# Fitting a helical minibinder to a DNA ligase surface

The target was an ATP-dependent DNA ligase from an uncultured Sphingosinicella species, possibly a single domain of it. The site posed a mixed chemical problem: its strands carried aromatic and aliphatic side chains, while the adjoining loops carried arginines and hydroxyl groups. A binder had to cover the greasy surface without leaving those polar groups cut off from both water and partners.

Target sequence: MISLNRTGCNRWVVLTRRYALKFPRPTSWRDFLVGLRNNLNEARDGNLSGRCPVIAKAPLGFAIVMPRARILTEIEFAGFDYHGFCREHKVQAEPKPDSFGVVAGRVVAVDYGW

Starting minibinder, 85 residues: MLEAAVRGYARMFSVIPPEDREEIREVLLRLAEEEARRHDPSDERPILFFLAVMLAAALGDSGDPEETEEVAERVYRRILRALSS

The predicted pose of the binder on its target:
């Protein structure tokens, strides 16, 4: 099932069964440019440890594709060593369940391009 | 650069199975309709044009490449003006 996630400040996320496609949020020129920057940063860092990988991208940050992660639940995040994970992988992520997911049995950051 | 971006969208969508592309197309069409209703259109707003470019790329071979490139060039110039302000 495909759905649109509008919860991010700067990007819209289209979810398919296997993919998450991220687009700059087109609500204003400022939001759009910030979304481009976020996509470029994730495309740059997407092969680093602890991160959900970027498996396809459009130039200039107009879109990126990640595998679809199952987002952590509140209970899972409560038992998750957020500070240790971010220190180990040197990743910048907000301390909330929405910032992390499971891909292929591993926890990864899914929103790390800010 | 915008020409490369439009072609890049098409290549990016090629990673996605064709059956999922139809569902993505449907979502993007609904998104474009919703955004158009949600805000009064403005000549300076990039929203409807951005969605139109994404939709054209998601449709694959449905558009005229030269026309798409002309439209993409105009979007690129608007983005550059926004970055300069």
């Amino acid at each position: 099932m495909i759905s649109l996630n509008r919860t991010g400040c700067n990007r819209w996320v289209v979810l398919t069964r296997r993919y998450a496609l991220k687009f700059p949020r087109p609500t204003s020129w400022r939001d759009f440019l910030v979304g481009l920057r976020n996509n470029l940063n994730e495309a740059r860092d997407g092969n680093l440890s602890g991160r959900c990988p970027v498996i396809a991208k459009a130039p200039l940050g107009f879109a990126i594709v990640m595998p679809r992660a199952r987002i952590l639940t509140e209970i899972e995040f409560a038992g998750f060593d957020y500070h240790g994970f971010c220190r180990e992988h040197k990743v910048q992520a907000e301390p909330k369940p929405d910032s992390f997911g499971v891909v292929a049995g591993r926890v990864v950051a899914v929103d790390y391009g800010w | 650069m915008l020409e490369a971006a439009v072609r890049g969208y098409a290549r990016m969508f090629s990673v996605i199975p064709p059956e999922d592309r139809e569902e993505i197309r449907e979502v993007l069409l609904r998104l474009a309709e919703e955004e158009a209703r949600r805000h009064d259109p403005s000549d300076e707003r990039p929203i409807l044009f951005f969605l139109a470019v994404m939709l054209a790329a998601a449709l694959g071979d449905s558009g005229d490449p030269e026309e798409t490139e002309e439209v993409a060039e105009r979007v690129y110039r608007r983005i550059l003006r926004a970055l300069s302000s």

All structures and outcomes here were computed from a model, so they are plausible predictions that no measurement has checked. Each variant was compared with its parent, the best design at that point. The first parent was the starting design, which had no reliable placement on the target.

## Variant 1: p.Gly8Val/p.Asp20Ile/p.Glu23Val/p.Ala82Ile

Computed binding went down. All four edits introduced branched hydrophobic side chains, two of them in place of acids on helix 2. Neither design had a dependable pose, so contacts could not explain the decline, and the edits were dropped.

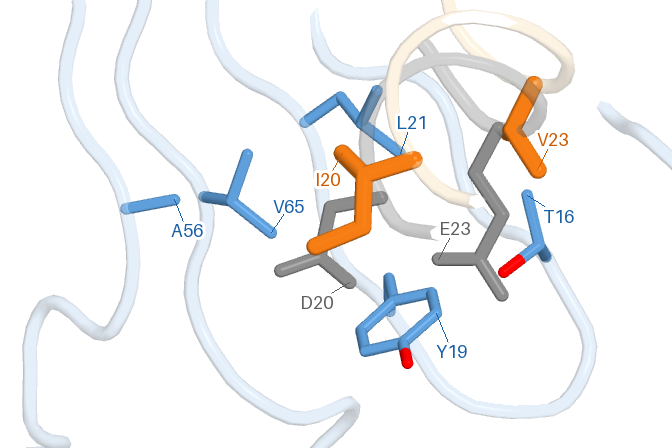
The p.Asp20Ile/p.Glu23Val edits, with the parent laid onto the variant's pose, showing old side chains in gray, new ones in orange, and target Thr16, Tyr19, Leu21, Ala56 and Val65 in blue. The close-ups each come from a single predicted structure, whose polar contacts are dashed; the text follows the consensus of the predictions, so the two can differ.

## Variant 2: p.Tyr9Phe/p.Ile79Lys

This pair was predicted to be tolerated, with no clear gain. It removed a hydroxyl from helix 1 and put a positive charge on helix 4. The binder's placement stayed uncertain, and the starting design remained the parent.

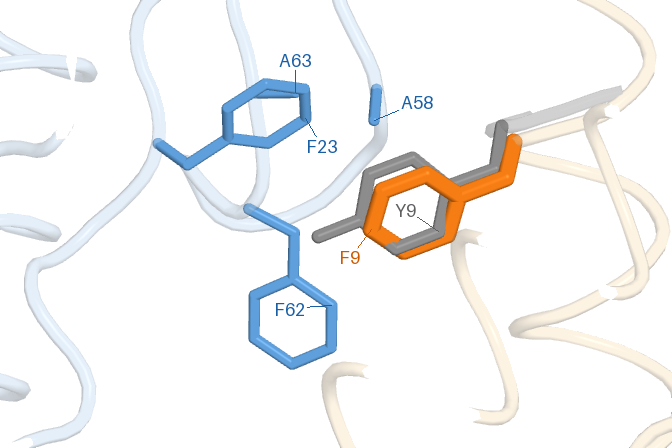
The p.Tyr9Phe edit with target Phe23, Ala58, Phe62 and Ala63.

## Variant 3: p.Tyr9Thr/p.Phe13Val/p.Glu19Asp/p.Asp20Tyr

Predicted affinity was lower. Helix 1 gave up two aromatic rings, while helix 2 had one acid shortened and another replaced by a ring. Without a trustworthy pose, the loss could not be traced to any contact, and nothing was kept.

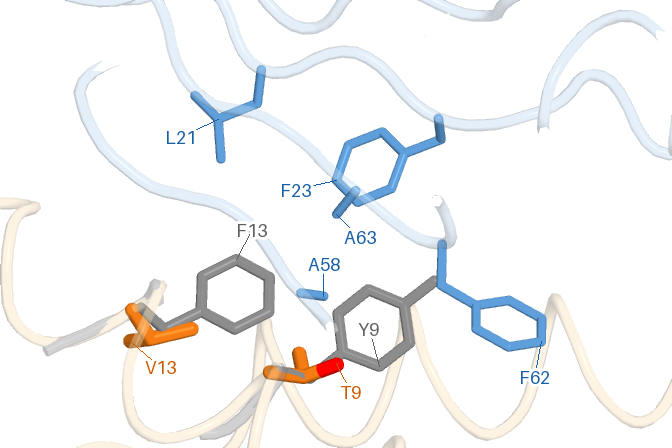
The p.Tyr9Thr/p.Phe13Val edits with target Leu21, Phe23, Ala58, Phe62 and Ala63.

## Variant 4: p.Ile24Ala/p.Ile47Leu

The modelled interaction got stronger, and the binder now took up a well-defined position. Its Leu47, on helix 3, rested against target Pro26, Ser28, Trp29 and Phe32. Its Ala24, on helix 2, only grazed target Val14, Thr16 and Leu21.

Leucine branches farther from the backbone than isoleucine and may have fitted better among the target's rings, while the small alanine may have let helix 2 settle against the strands. Their contributions could not be separated, and both were carried forward.

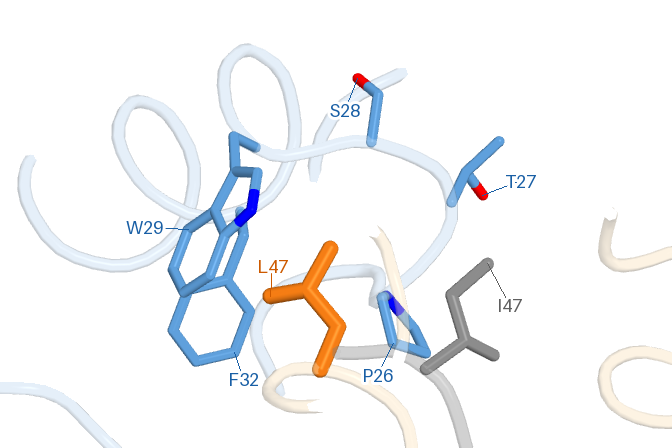
The p.Ile47Leu edit with target Pro26, Thr27, Ser28, Trp29 and Phe32.

## Variant 5: p.Pro17Leu/p.Glu35Ala

Computed binding was essentially unchanged. The binder's loop residue Pro17 had touched target Arg18 and Tyr19, whereas leucine reached only Arg18. Alanine at binder position 35 gave up the glutamate's contact with target Trp12.

Elsewhere, packing against target Val14 and Pro26 was reduced, but binder Arg38 no longer sat close to target Arg25. Reduced repulsion may have offset the lost packing. The parent was retained.

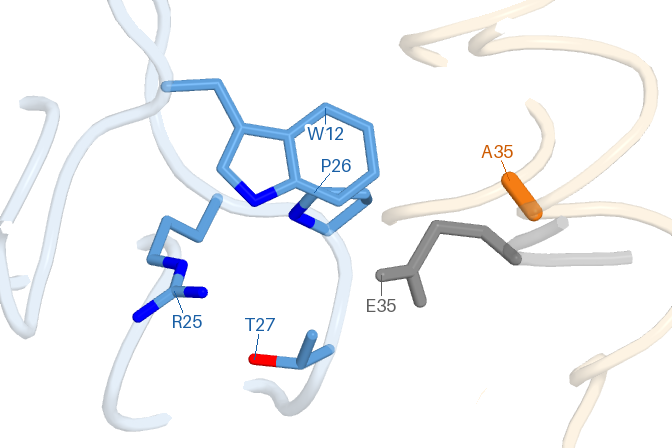
The p.Glu35Ala edit with target Trp12, Arg25, Pro26 and Thr27.

## Variant 6: p.Met12Gln/p.Phe13Trp

These edits were predicted to be severely damaging, and the binder could no longer be placed reliably. In the parent, Met12 had lain against target Ala56, Lys57, Ala63 and Val65, and Phe13 against target Leu21 and Phe23. Glutamine brought a polar amide to a mostly nonpolar patch, and tryptophan may have been too bulky for the phenylalanine's space. Either could have been responsible, and both were discarded.

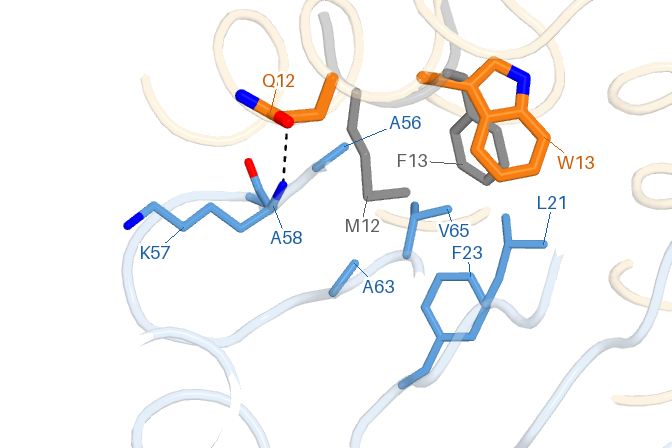
The p.Met12Gln/p.Phe13Trp edits with target Leu21, Phe23, Ala56, Lys57, Ala58, Ala63 and Val65.

## Variant 7: p.Pro17Arg/p.Leu29Glu/p.Leu31Lys/p.Leu51Pro

Predicted affinity was much higher, and all four edits entered the parent. Binder Lys31 lay along target Trp12 and Val14, where leucine had met Leu4 and Trp12. Lysine can cover an aromatic ring with its methylene groups while keeping its charge in water. Binder Pro51 preserved the leucine's contacts with target Trp12 and Pro26, and position 29 made no lasting contact before or after.

Binder Arg17 touched target Arg18 despite their like charges, and the proline's contact with target Tyr19 was lost. Further afield, binder Met1, Met12 and Glu19 gained contacts with target Phe62, Phe23 and Arg17, respectively, while contacts with target Ile2, Ala56 and Ala58 fell away. This suggested a subtle reseating of the helices, though no single contact explained so large a gain.

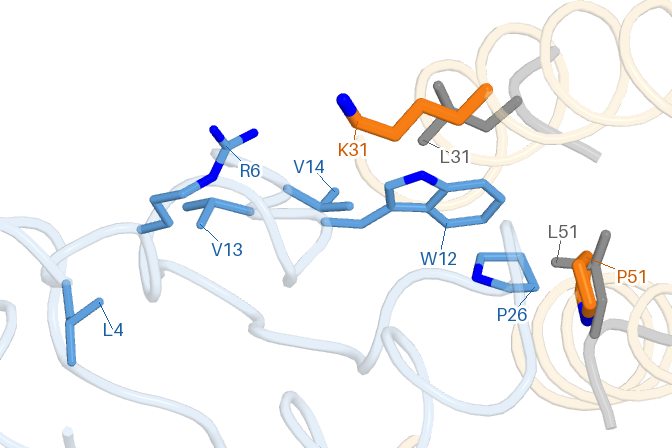
The p.Leu31Lys/p.Leu51Pro edits with target Leu4, Arg6, Trp12, Val13, Val14 and Pro26.

## Variant 8: p.Glu35Ala/p.Arg38Ala

The modelled interaction stayed about as strong. In this parent, Glu35 formed a salt bridge with target Arg25, hydrogen-bonded to target Thr27 and touched target Trp12 and Pro26. Alanine kept only the Trp12 contact. Trimming binder Arg38 removed a positive charge from beside target Arg25. The lost attraction and lost repulsion may have cancelled, or both may have mattered little. The edits were not adopted.

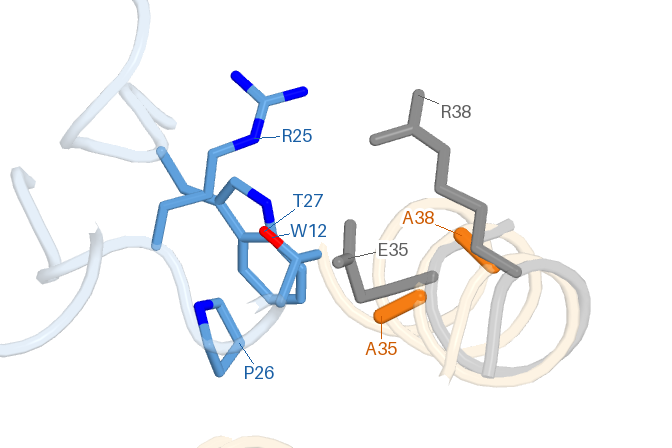
The p.Glu35Ala/p.Arg38Ala edits with target Trp12, Arg25, Pro26 and Thr27.

## Variant 9: p.Ala24Ile/p.Leu47Ile

Restoring the two original isoleucines sent computed binding sharply down. Binder Ile47 still met target Pro26, Trp29 and Phe32 but lost Ser28. Binder Ile24 made fuller contact with target Thr16 and Leu21 than alanine had, yet its neighbours suffered: Ile16 left target Leu21, Glu19 left target Arg17, and Asp20 lost its hydrogen bond to target Thr16.

The larger side chain at position 24 plausibly propped this end of the binder away from the surface. The result agreed with variant 4, so Ala24 and Leu47 stayed.

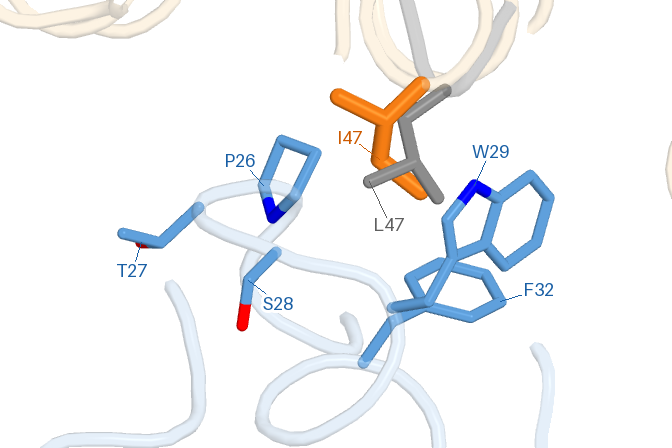
The p.Leu47Ile edit with target Pro26, Thr27, Ser28, Trp29 and Phe32.

## Variant 10: p.Ala4Glu/p.Glu23Leu/p.Val27Thr/p.Lys31Gly

Predicted affinity was far lower, and no dependable pose remained. Binder Glu23 had held target Arg17 through a salt bridge and a hydrogen bond to its backbone, neither of which a leucine side chain can form. Threonine added polarity where binder Val27 had covered target Val14, and glycine removed the side chain lying across target Trp12 and Val14. Binder position 4, which had brushed target Pro59, Leu60 and Phe62, became charged. The cause could not be narrowed down, and the set was rejected.

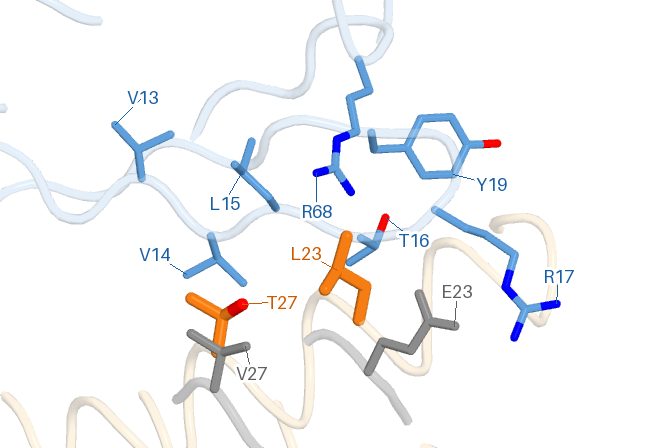
The p.Glu23Leu/p.Val27Thr edits, with the variant laid onto the parent's pose, beside target Val13, Val14, Leu15, Thr16, Arg17, Tyr19 and Arg68.

## Variant 11: p.Val6Leu/p.His39Tyr/p.Glu44Asp/p.Pro51Val

The modelled interaction got much weaker. Binder His39 had hydrogen-bonded to the backbone of target Pro26, but tyrosine found no steady partner. Binder Glu44 had rested on target Ser28, which the shorter aspartate only skimmed. Binder Val51 kept the proline's contacts, and position 6 stayed off the interface.

Binder Glu35 also lost touch with target Pro26, suggesting a loosened hold on that whole loop. None of the edits was kept.

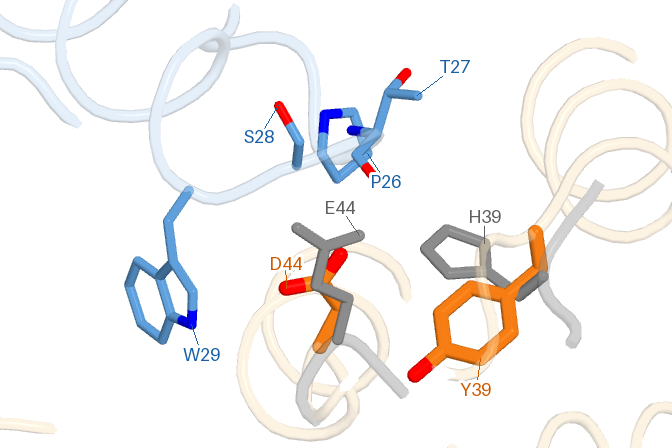
The p.His39Tyr/p.Glu44Asp edits with target Pro26, Thr27, Ser28 and Trp29.

## Variant 12: p.Met12Ile/p.Lys31Gly/p.Asp43Gly/p.Glu44Asp

This combination was predicted to be highly damaging. Binder Met12 had reached target Phe23, Lys57, Ala63 and Val65, and isoleucine exchanged Phe23 and Ala63 for Ala56 and Ala58. Binder Gly31 left target Trp12 scarcely touched, Gly43 lost a faint contact with target Trp29, and Asp44 again only skimmed target Ser28.

Binder Leu28 also parted from target Phe23. New contacts with target Ile2 and Ser3 apparently could not make up for uncovering the aromatic rings, and the glycines may also have destabilized their helices. The parent stood.

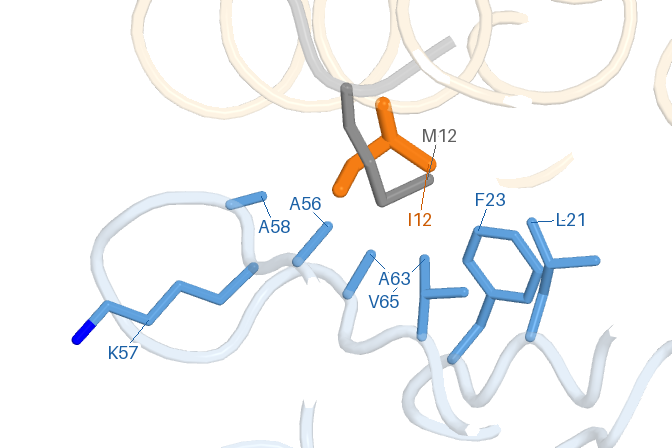
The p.Met12Ile edit with target Leu21, Phe23, Ala56, Lys57, Ala58, Ala63 and Val65.

## Variant 13: p.Met12Glu/p.Glu44His

Computed binding went down steeply, and the pose shifted. Binder Glu12 touched only target Lys57, abandoning the methionine's nonpolar partners, probably because a carboxylate is costly to bury among them. Binder His44 exchanged packing on target Ser28 for a backbone hydrogen bond with target Trp29. Along helix 1, Tyr9 and Phe13 found new contacts, but Met1 and Ala5 came off target Phe62, and Tyr9 off target Phe23. Both edits were dropped.

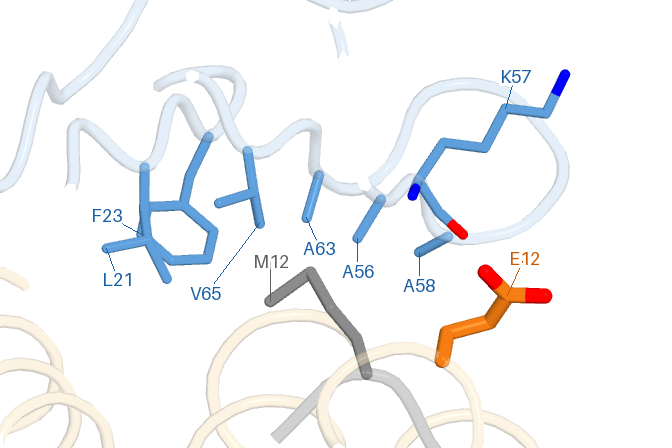
The p.Met12Glu edit with target Leu21, Phe23, Ala56, Lys57, Ala58, Ala63 and Val65.

## Variant 14: p.Glu19Lys/p.Glu23Asp/p.Leu47Met/p.Phe50Val

The variant had a much lower predicted affinity and was set aside. On helix 2, Lys19 lost the glutamate's contact with target Arg17, and Asp23 touched target Ile2 instead of bridging to that arginine. On helix 3, neither Met47 nor Val50 held a steady contact, whereas Leu47 and Phe50 had both covered target Trp29 and Phe32. Binder Asp20 also lost its salt bridge with target Arg18. Charge pairing and aromatic packing were thus disrupted together, and either could have dominated.

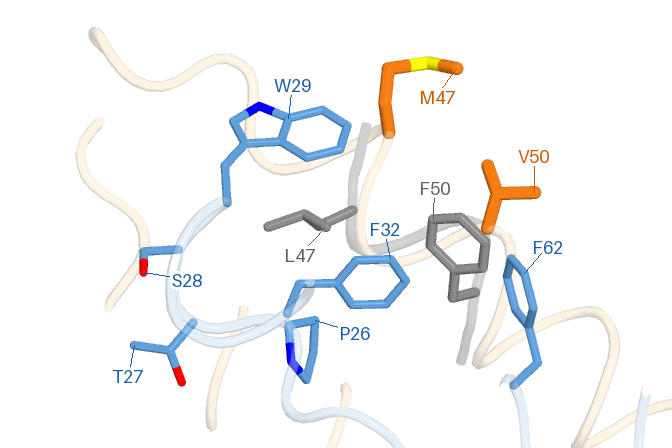
The p.Leu47Met/p.Phe50Val edits with target Pro26, Thr27, Ser28, Trp29, Phe32 and Phe62.

## Variant 15: p.Ala4Leu/p.Ala5Pro/p.Glu23Ser/p.Phe50Ile

The modelled interaction became far weaker. Binder Ser23 merely brushed target Thr16 and lost the bonds to target Arg17. Binder Ile50 made none of the phenylalanine's contacts with target Trp29, Phe32 and Phe62, suggesting that it, like valine, lacked the ring's reach. Binder Leu4 and Pro5 made no lasting contact, and Met1 left target Phe62, perhaps because proline distorted the start of helix 1. The parent was kept.

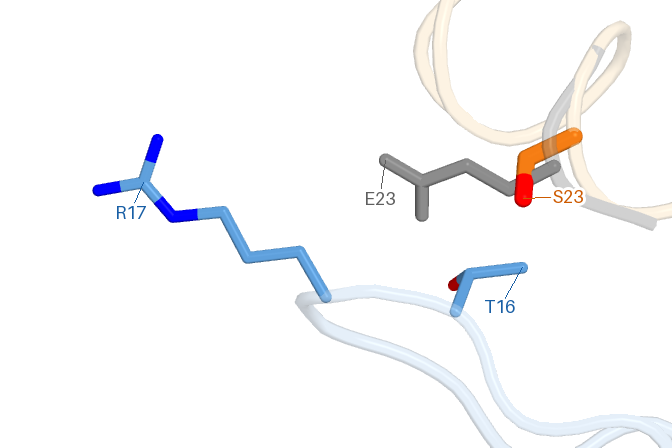
The p.Glu23Ser edit with target Thr16 and Arg17.

## Variant 16: p.Ala4Met/p.Met12Ser

The pair was predicted to be strongly damaging. Binder Met4 turned a glancing contact into packing against target Pro59 and Leu60. However, Ser12 lost target Phe23 and hardly reached the rest of the methionine's patch, while binder Ile16 slipped off target Leu21. Added contact at the rim seemed unable to compensate for a small, polar residue at position 12. Neither edit was carried forward.

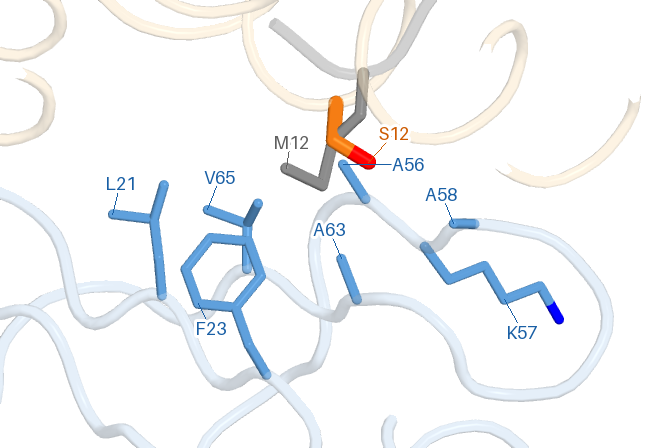
The p.Met12Ser edit with target Leu21, Phe23, Ala56, Lys57, Ala58, Ala63 and Val65.

## Variant 17: p.Ile16Met/p.Ser42Pro

Computed binding went up, and this variant became the parent. In the binder's loop, Met16 kept the isoleucine's contact with target Leu21 but not with Tyr19. Nearby, binder Glu19 gained a salt bridge with target Arg18, while Asp20 lost a hydrogen bond to the backbone of target Arg17.

The flexible methionine may have let these acids rearrange. Binder Pro42, like the serine before it, had no steady target contact, but it could have stiffened the start of helix 3. Neither edit was tested alone.

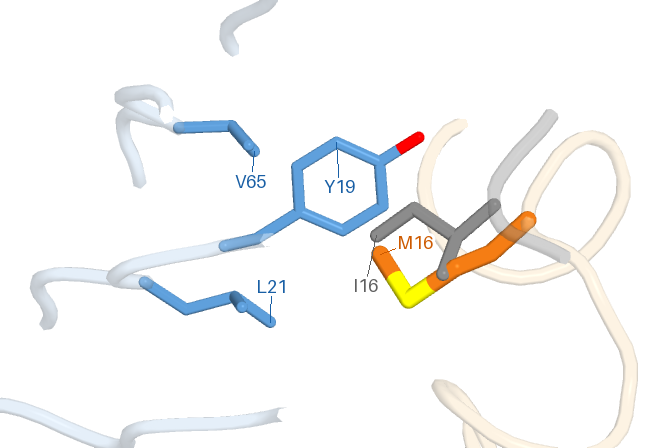
The p.Ile16Met edit with target Tyr19, Leu21 and Val65.

## Variant 18: p.Leu28Ala/p.Glu35Met/p.Asp43Asn/p.Leu47Ile

Predicted affinity was much lower, and the binder's placement became uncertain. Binder Leu28 had spanned target Trp12, Val14 and Phe23, so alanine probably left a cavity. Methionine at position 35 could not reproduce the glutamate's hydrogen bond to target Thr27, although alanine had been tolerated there in other combinations. Binder Asp43 had only grazed target Trp29, while the return to Ile47 may have disturbed closer packing on that ring. The edits were discarded.

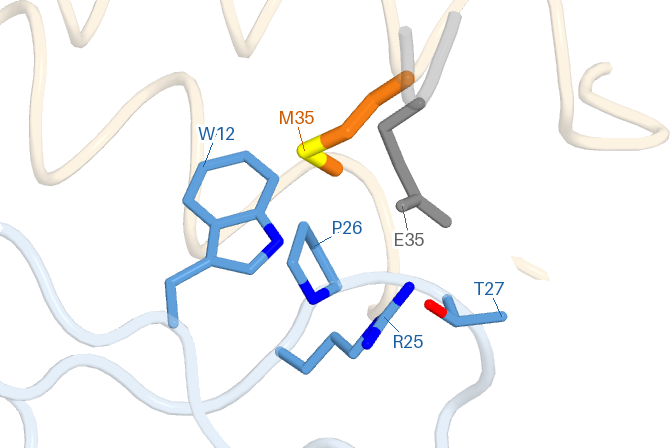
The p.Glu35Met edit, with the variant laid onto the parent's pose, beside target Trp12, Arg25, Pro26 and Thr27.

## The resulting design

Variant 17 was the best overall, with a confidently modelled interface and far higher predicted affinity than the start. It carried p.Ile16Met/p.Pro17Arg/p.Ile24Ala/p.Leu29Glu/p.Leu31Lys/p.Ser42Pro/p.Ile47Leu/p.Leu51Pro.

Final sequence: MLEAAVRGYARMFSVMRPEDREEAREVLERKAEEEARRHDPPDERPLLFFPAVMLAAALGDSGDPEETEEVAERVYRRILRALSS

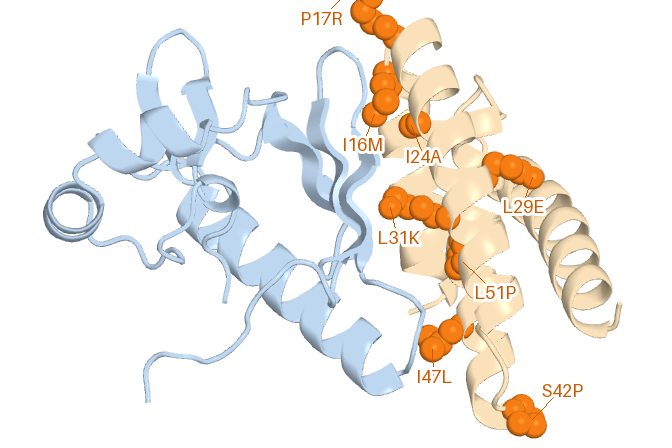
The whole final complex, with the target in pale blue, the binder in pale orange and side chains that differ from the start as orange spheres.

## What this target wants from a binder

The predictions favored broad hydrophobic coverage from three helices, although edits always came in groups and individual preferences remained inferences. On helix 1, Tyr9, Met12 and Phe13 together covered target Leu21, Phe23, Phe62, Ala63 and Val65. Position 12 appeared to need a long, flexible, nonpolar side chain, since every variant with glutamine, isoleucine, glutamate or serine there fared much worse. On helix 2, Val27, Leu28 and Lys31 covered target Trp12 and Val14, with a small alanine favored at position 24. On helix 3, leucine at 47 and an aromatic ring at 50 suited target Trp29 and Phe32.

At the polar rim, the predictions favored acids at binder positions 19, 20 and 23 facing target Arg17 and Arg18, with the full length of glutamate at 23. Binder His39 and Glu44 held the loop at target Pro26 and Ser28, whereas binder Glu35 and Arg38 were dispensable as a pair.

The changes to avoid, by these predictions, were polar groups on the hydrophobic face, glycine at binder position 31, isoleucines at 24 and 47 together, smaller branched residues at 50, and removal or reversal of the acids facing target Arg17 and Arg18.